# Designing a nanobody against a PadR family transcriptional regulator

The target, a PadR family transcriptional regulator from Burkholderiaceae, or possibly one domain of it: MKRQFLGLLARVYVLQFALEVPATVAMLADMLLQYGFQVDIGTVRPLLRTLQMEGYLESVLRDGIGRVYQLTERGREELAASRQHIDELHRRLHAELPTPDTPREA

The starting nanobody, numbered sequentially along its chain: QVQLQESGGGLVQAGGSLRLSCAVSGITFSDYALYWYRQAPGKQRELVAIIFTGGPTSYADSAKGRFTISRDNTKNTVYLQMDNLKPEDTAVYYCNAENRRGNYWGQGTQVTVSS

Every structure and outcome here is a computed prediction, and no binding has been measured.

## CDR2 and the target's helices

Q: Where does the T53S mutant stand relative to the starting design?

A: About level in predicted binding, so the starting design remains the current lead. The binder's Thr53, in CDR2, hydrogen-bonds to the target's Glu20, and serine does the same. The hydroxyl they share seems to matter more than threonine's methyl group.

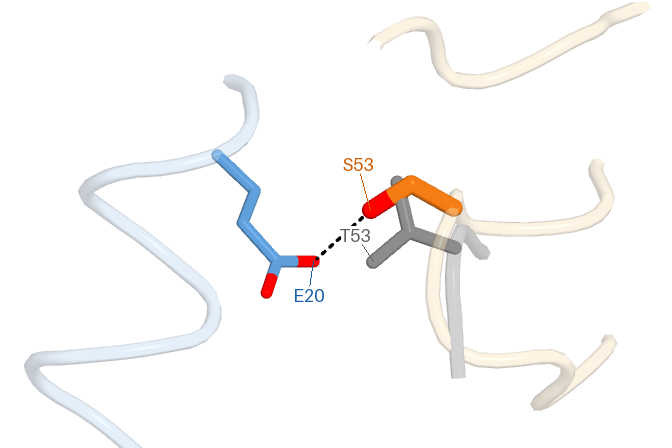
T53S beside the target's Glu20, with the old side chain in gray, the new one in orange and the target in blue. Dashes in these pictures mark polar contacts in a single prediction; the text follows the consensus of the predictions, so the two can differ.

Q: Is F52M/T57Q expected to keep, gain or lose binding?

A: It is likely to lose a great deal. In CDR2, Phe52 rests against the target's Val21 and Met27, while methionine keeps Val21 and trades Met27 for Met31. Gln57 preserves Thr57's backbone hydrogen bond to the target's Gln34. A flexible chain may fill this greasy patch less well than a ring, but either replacement could be responsible.

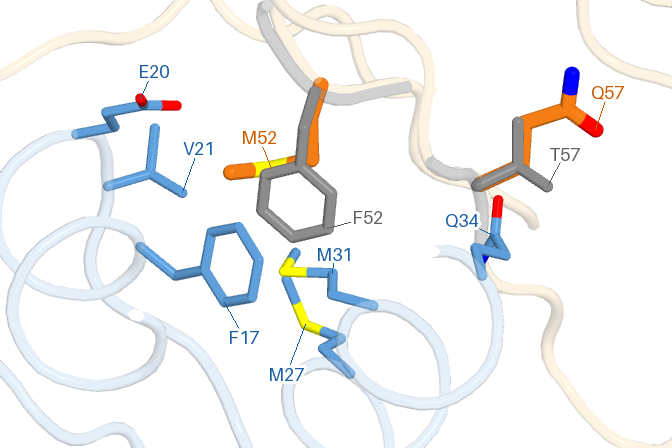
F52M/T57Q with the target's Phe17, Glu20, Val21, Met27, Met31 and Gln34.

Q: Would P56L outcompete the current lead for the target?

A: No, it is predicted to lose. The binder's Pro56 lies against the target's Met31, Gln34 and Tyr35. Leucine keeps these and reaches Phe17, and the binder's Phe52 and Thr53 gain contact with Glu20, though its Glu98 leaves Val21. The added contacts do not pay off, perhaps because proline's rigid ring helps shape CDR2.

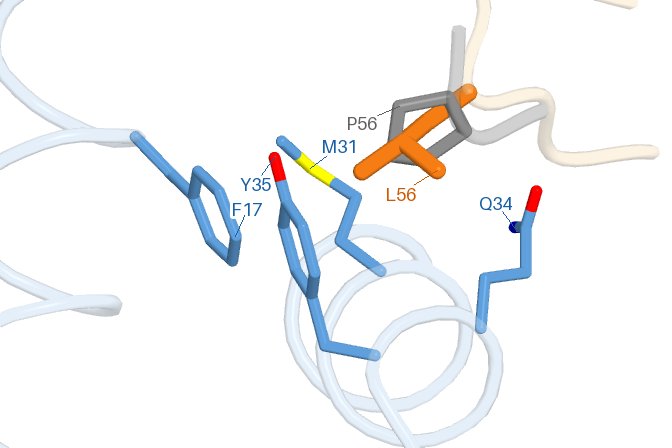
P56L with the target's Phe17, Met31, Gln34 and Tyr35.

Q: Does G54L show enhanced affinity over the current lead?

A: Yes, predicted affinity is enhanced, and this mutant becomes the current lead. Like the glycine before it, Leu54 only grazes the target's Tyr35. Its CDR2 neighbors change more: Phe52 and Thr53 now press against the target's Glu20, and Thr53 adds a backbone hydrogen bond to it. Leucine may help indirectly, by settling a flexible loop.

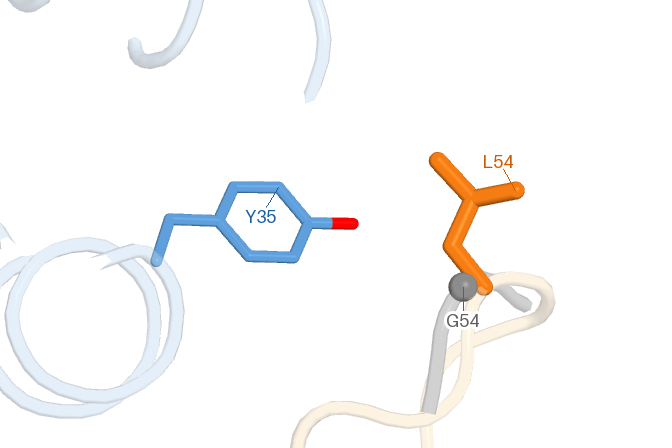
G54L near the target's Tyr35.

Q: Is T53I/Y59K deleterious to binding?

A: Yes, it is predicted to be. Ile53 still touches the target's Glu20 but loses both the side-chain and backbone hydrogen bonds, and the binder's Phe52 loses contact with Glu20. Lys59, also in CDR2, only brushes the target's Asp30, as tyrosine does. Leaving a carboxylate without its hydroxyl partner is the likelier cost, though the two replacements are not separated.

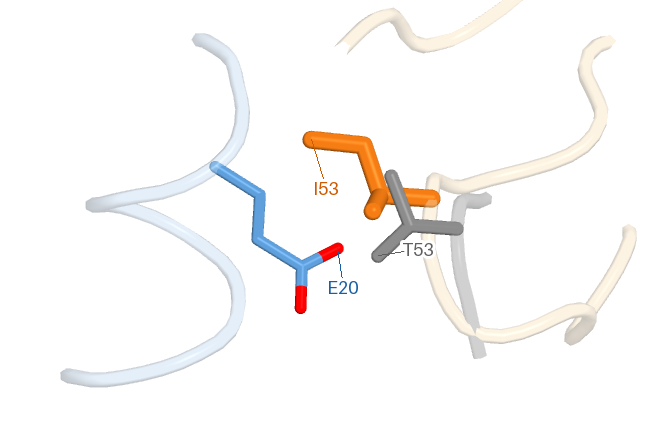
T53I beside the target's Glu20.

Q: How does T53H compare with the current lead?

A: It falls far behind in predicted binding. Histidine touches the target's Glu20 and hydrogen-bonds to it, but the backbone bond disappears, as does the contact between the binder's Phe52 and Glu20. A hydrogen bond alone is evidently not enough. Position 53 seems to need a side chain small enough to let the loop sit close.

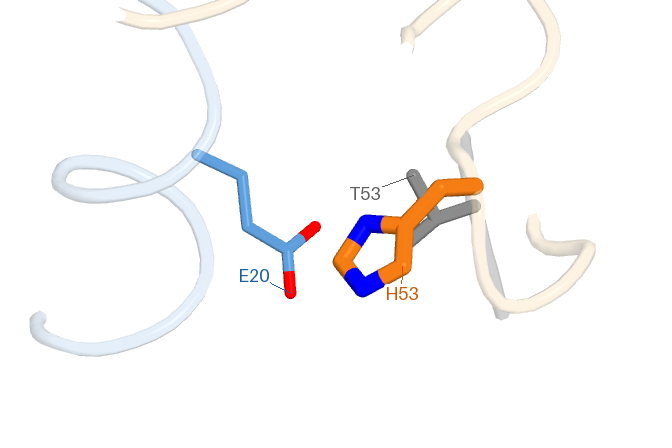
T53H beside the target's Glu20.

## CDR3 and CDR2, from the target's Arg62 to Tyr35

Q: Should Y59L/E98S gain, keep or lose binding?

A: A large loss is expected. Glu98, in CDR3, leans on the target's Val21 and forms a salt bridge with Arg62, whereas short, uncharged serine hardly reaches either. Leu59 stays marginal to the target's Asp30, and the binder's framework Leu47 gains contact with Met27. The broken salt bridge is the likeliest cause, although Y59L may contribute.

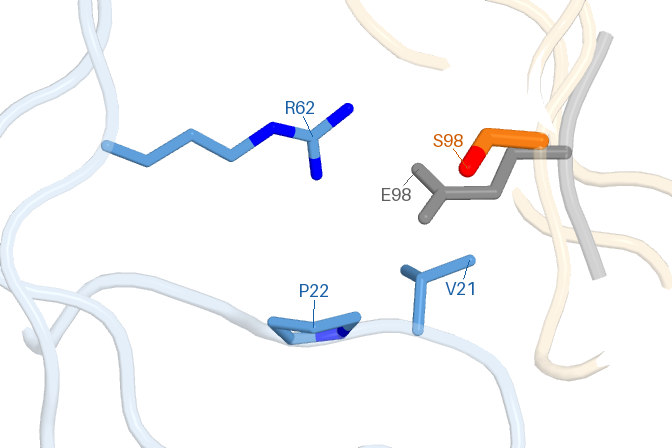
E98S with the target's Val21, Pro22 and Arg62.

Q: Would L54G/T57N win the target from the current lead?

A: No, it would plausibly lose, as its predicted binding is weaker. Gly54 has no lasting contact with the target, giving up leucine's faint touch on Tyr35, while Asn57 keeps the backbone hydrogen bond to the target's Gln34. Undoing the helpful G54L could explain the decline, so asparagine's own effect is unclear.

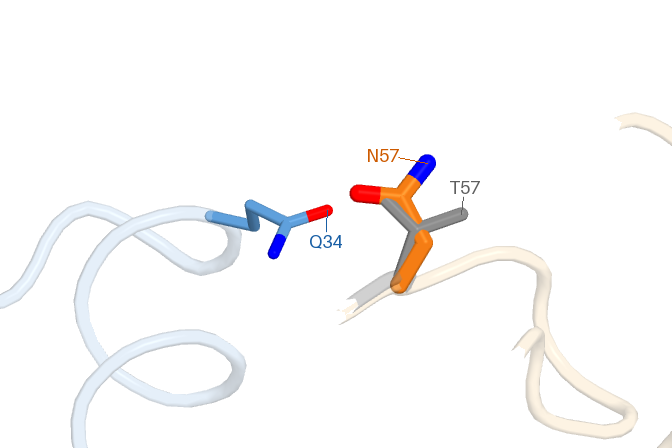
T57N beside the target's Gln34.

Q: Does L54D/P56I bind with higher affinity than the current lead?

A: No, predicted affinity is greatly diminished. Asp54 gains a hydrogen bond to the target's Tyr35, and Ile56 adds Gln34 to proline's contacts with Met31 and Tyr35. However, the binder's Phe52 exchanges Glu20 and Met31 for Phe17, and its Thr53 no longer presses on Glu20. Losing proline, or bringing a charge near a hydrophobic patch, may unsettle the loop.

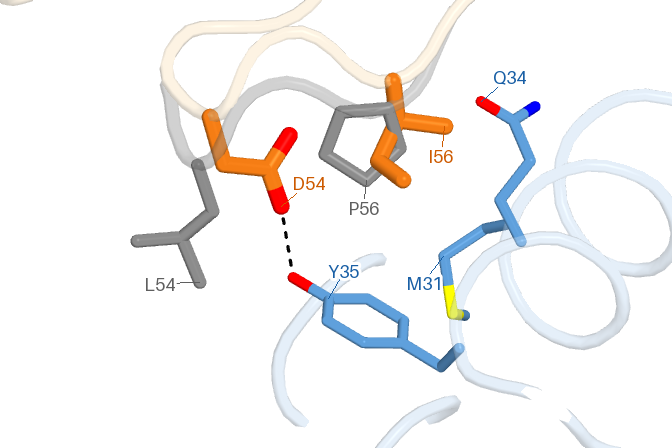
L54D/P56I with the target's Met31, Gln34 and Tyr35.

Q: Does F52Q/L54R harm binding?

A: Yes, the predicted harm is large. In the current lead, Phe52 covers the target's Glu20, Val21 and Met31, and Leu54 skims Tyr35. The mutant cannot be placed reliably on the target, so its contacts are unknown. Polar glutamine and charged arginine presumably suit this largely nonpolar surface poorly.

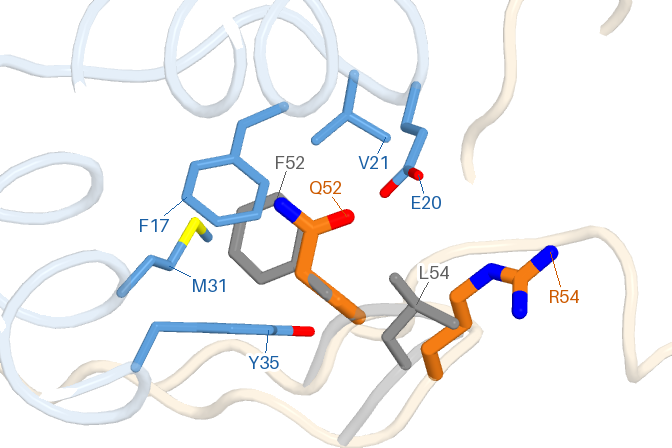
F52Q/L54R with the target's Phe17, Glu20, Val21, Met31 and Tyr35.

## The three CDRs around the target's Val21 and Met27

Q: Where does D31A/I50M stand against the current lead?

A: Ahead in predicted binding, and it takes over as the current lead. Position 31, in CDR1, has no stable target contact before or after. Met50, in CDR2, lies against the target's Met27, as isoleucine does. The binder's Phe52 and Leu54 gain Phe17, while its Phe52 leaves Met31 and its framework Tyr37 leaves Ile65. Flexible methionine may let CDR2 settle toward Phe17, or removing a negative charge may help near the target's acidic residues.

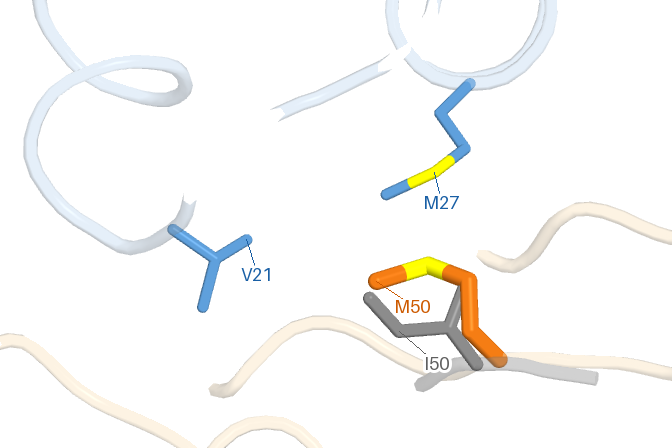
I50M with the target's Val21 and Met27.

Q: Is P56S/N99S expected to keep, gain or lose binding?

A: It is likely to lose heavily. Pro56 now touches the target's Phe17, Met31 and Tyr35, and serine retains only Met31. The binder's Phe52 also loses Glu20 and Met27, and its Thr53 loses the backbone bond to Glu20. In CDR3, Asn99 only grazes Glu20 and Val21, and Ser99 just Glu20. This points to the loss of proline's stiffness and nonpolar surface, without clearing N99S.

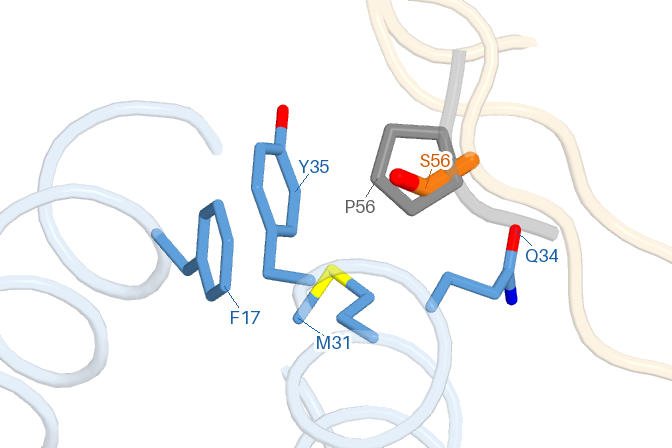
P56S with the target's Phe17, Met31, Gln34 and Tyr35.

Q: Would Y35K/F52L outcompete the current lead?

A: No, the prediction favors the current lead. The binder's Tyr35, in CDR1, lightly touches the target's Val21, Pro22, Met27 and Ile65, whereas lysine puts a positive charge near Arg62. Leu52 keeps Phe17, Glu20 and Val21 but swaps Met27 for Met31. Nearby contacts reshuffle, and the binder's Leu54 and Pro56 both lose Phe17. Charge repulsion and the missing rings are all plausible costs.

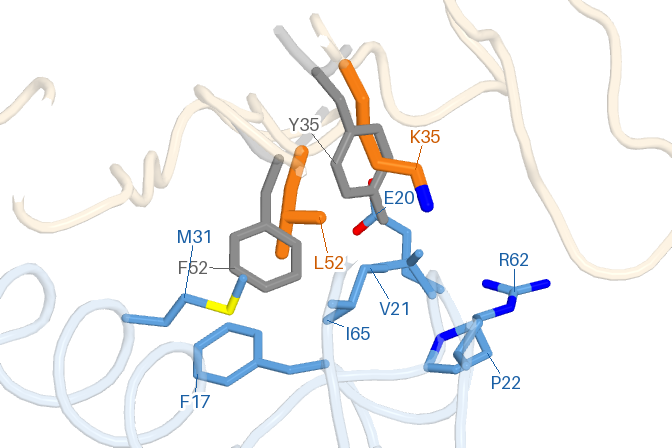
Y35K/F52L with the target's Phe17, Glu20, Val21, Pro22, Met31, Arg62 and Ile65.

## The far end of CDR2, and CDR3

Q: Does T57L show enhanced affinity over the current lead?

A: No, predicted affinity drops sharply. Here Thr57 hydrogen-bonds to the target's Gln34 through both backbone and side chain, and leucine keeps only the backbone bond. The binder's Phe52 shifts from Glu20 and Met27 to Met31, and its Ala33 loses Val21. Threonine's compact, polar side chain may help position the whole loop.

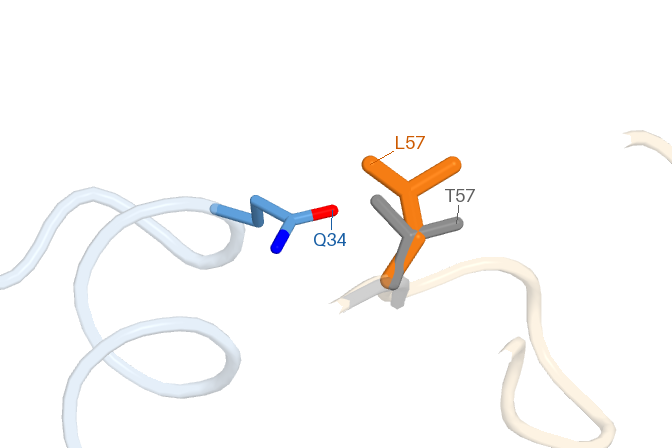
T57L beside the target's Gln34.

Q: Is Y59R/R100Q deleterious to binding?

A: No, it is predicted to be advantageous, and it becomes the current lead. Arg100, in CDR3, touches the target's Leu19 but sits near the like-charged Arg76. Neutral glutamine keeps the contact without that repulsion. Arg59 only brushes the target's Asp30, though their charges are complementary, and the binder's Thr57 gives up its side-chain bond to Gln34. Better charge matching probably explains the gain, but neither replacement is tested alone.

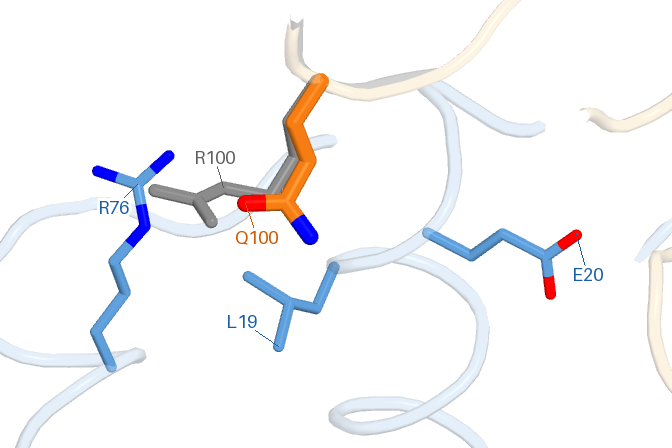
R100Q with the target's Leu19, Glu20 and Arg76.

Q: Where does T57I/E98I stand relative to the current lead?

A: Far behind in predicted binding. In the current lead, Thr57 makes a backbone bond to the target's Gln34, and Glu98 touches Val21 and pairs with Arg62. No trustworthy arrangement emerges for the mutant, so its contacts cannot explain the result. Isoleucine cannot form the salt bridge, and it also removes the threonine that proved costly to replace in T57L.

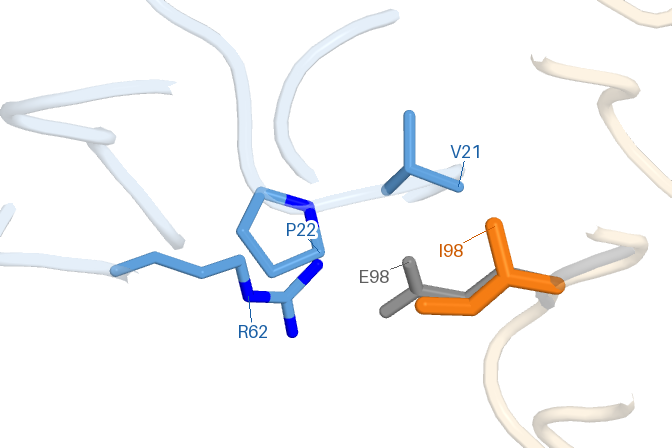
E98I, with the mutant laid onto the current lead's pose, near the target's Val21, Pro22 and Arg62.

## The whole interface

The best design carries D31A/I50M/G54L/Y59R/R100Q. It is predicted to bind far better than the starting nanobody, with a confidently modelled interface.

Its sequence: QVQLQESGGGLVQAGGSLRLSCAVSGITFSAYALYWYRQAPGKQRELVAMIFTLGPTSRADSAKGRFTISRDNTKNTVYLQMDNLKPEDTAVYYCNAENQRGNYWGQGTQVTVSS

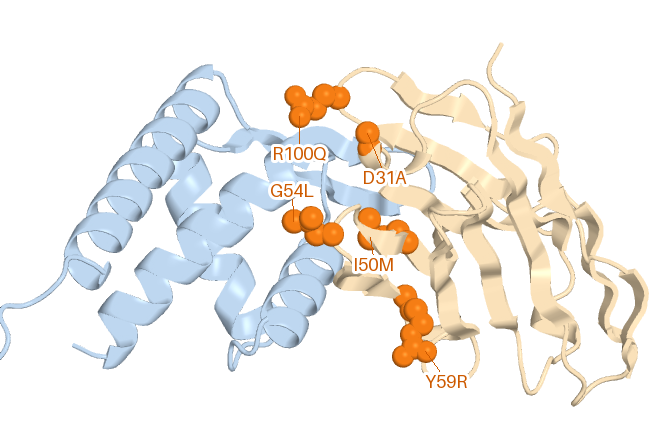
The final complex, with the target in pale blue, the binder in pale orange and the side chains that differ from the start as orange spheres.

The predictions favor a binder whose CDR2 lays nonpolar side chains over the target's Phe17, Val21, Met27, Met31 and Tyr35. That means methionine at 50, leucine at 54, rigid proline at 56 and phenylalanine at 52, although Phe52 is only ever replaced alongside another residue.

Around this patch, they favor a small hydroxyl side chain at 53 for the target's Glu20, threonine at 57 for Gln34, and glutamate at 98 for Arg62. Neutral glutamine at 100 appears to suit the surface by Leu19 and Arg76. The binder's Ser58 bonds to Asp30, its Ala33 touches Val21 and its framework Leu47 holds Gly64 and Ile65, but these three positions are untested.

The predictions argue against bulk at 53, replacing Pro56 or Thr57, and probably against charge at 54 or positive residues facing the target's arginines. Extra contacts alone do not ensure better predicted binding, especially when they cost CDR2 its close fit against Glu20.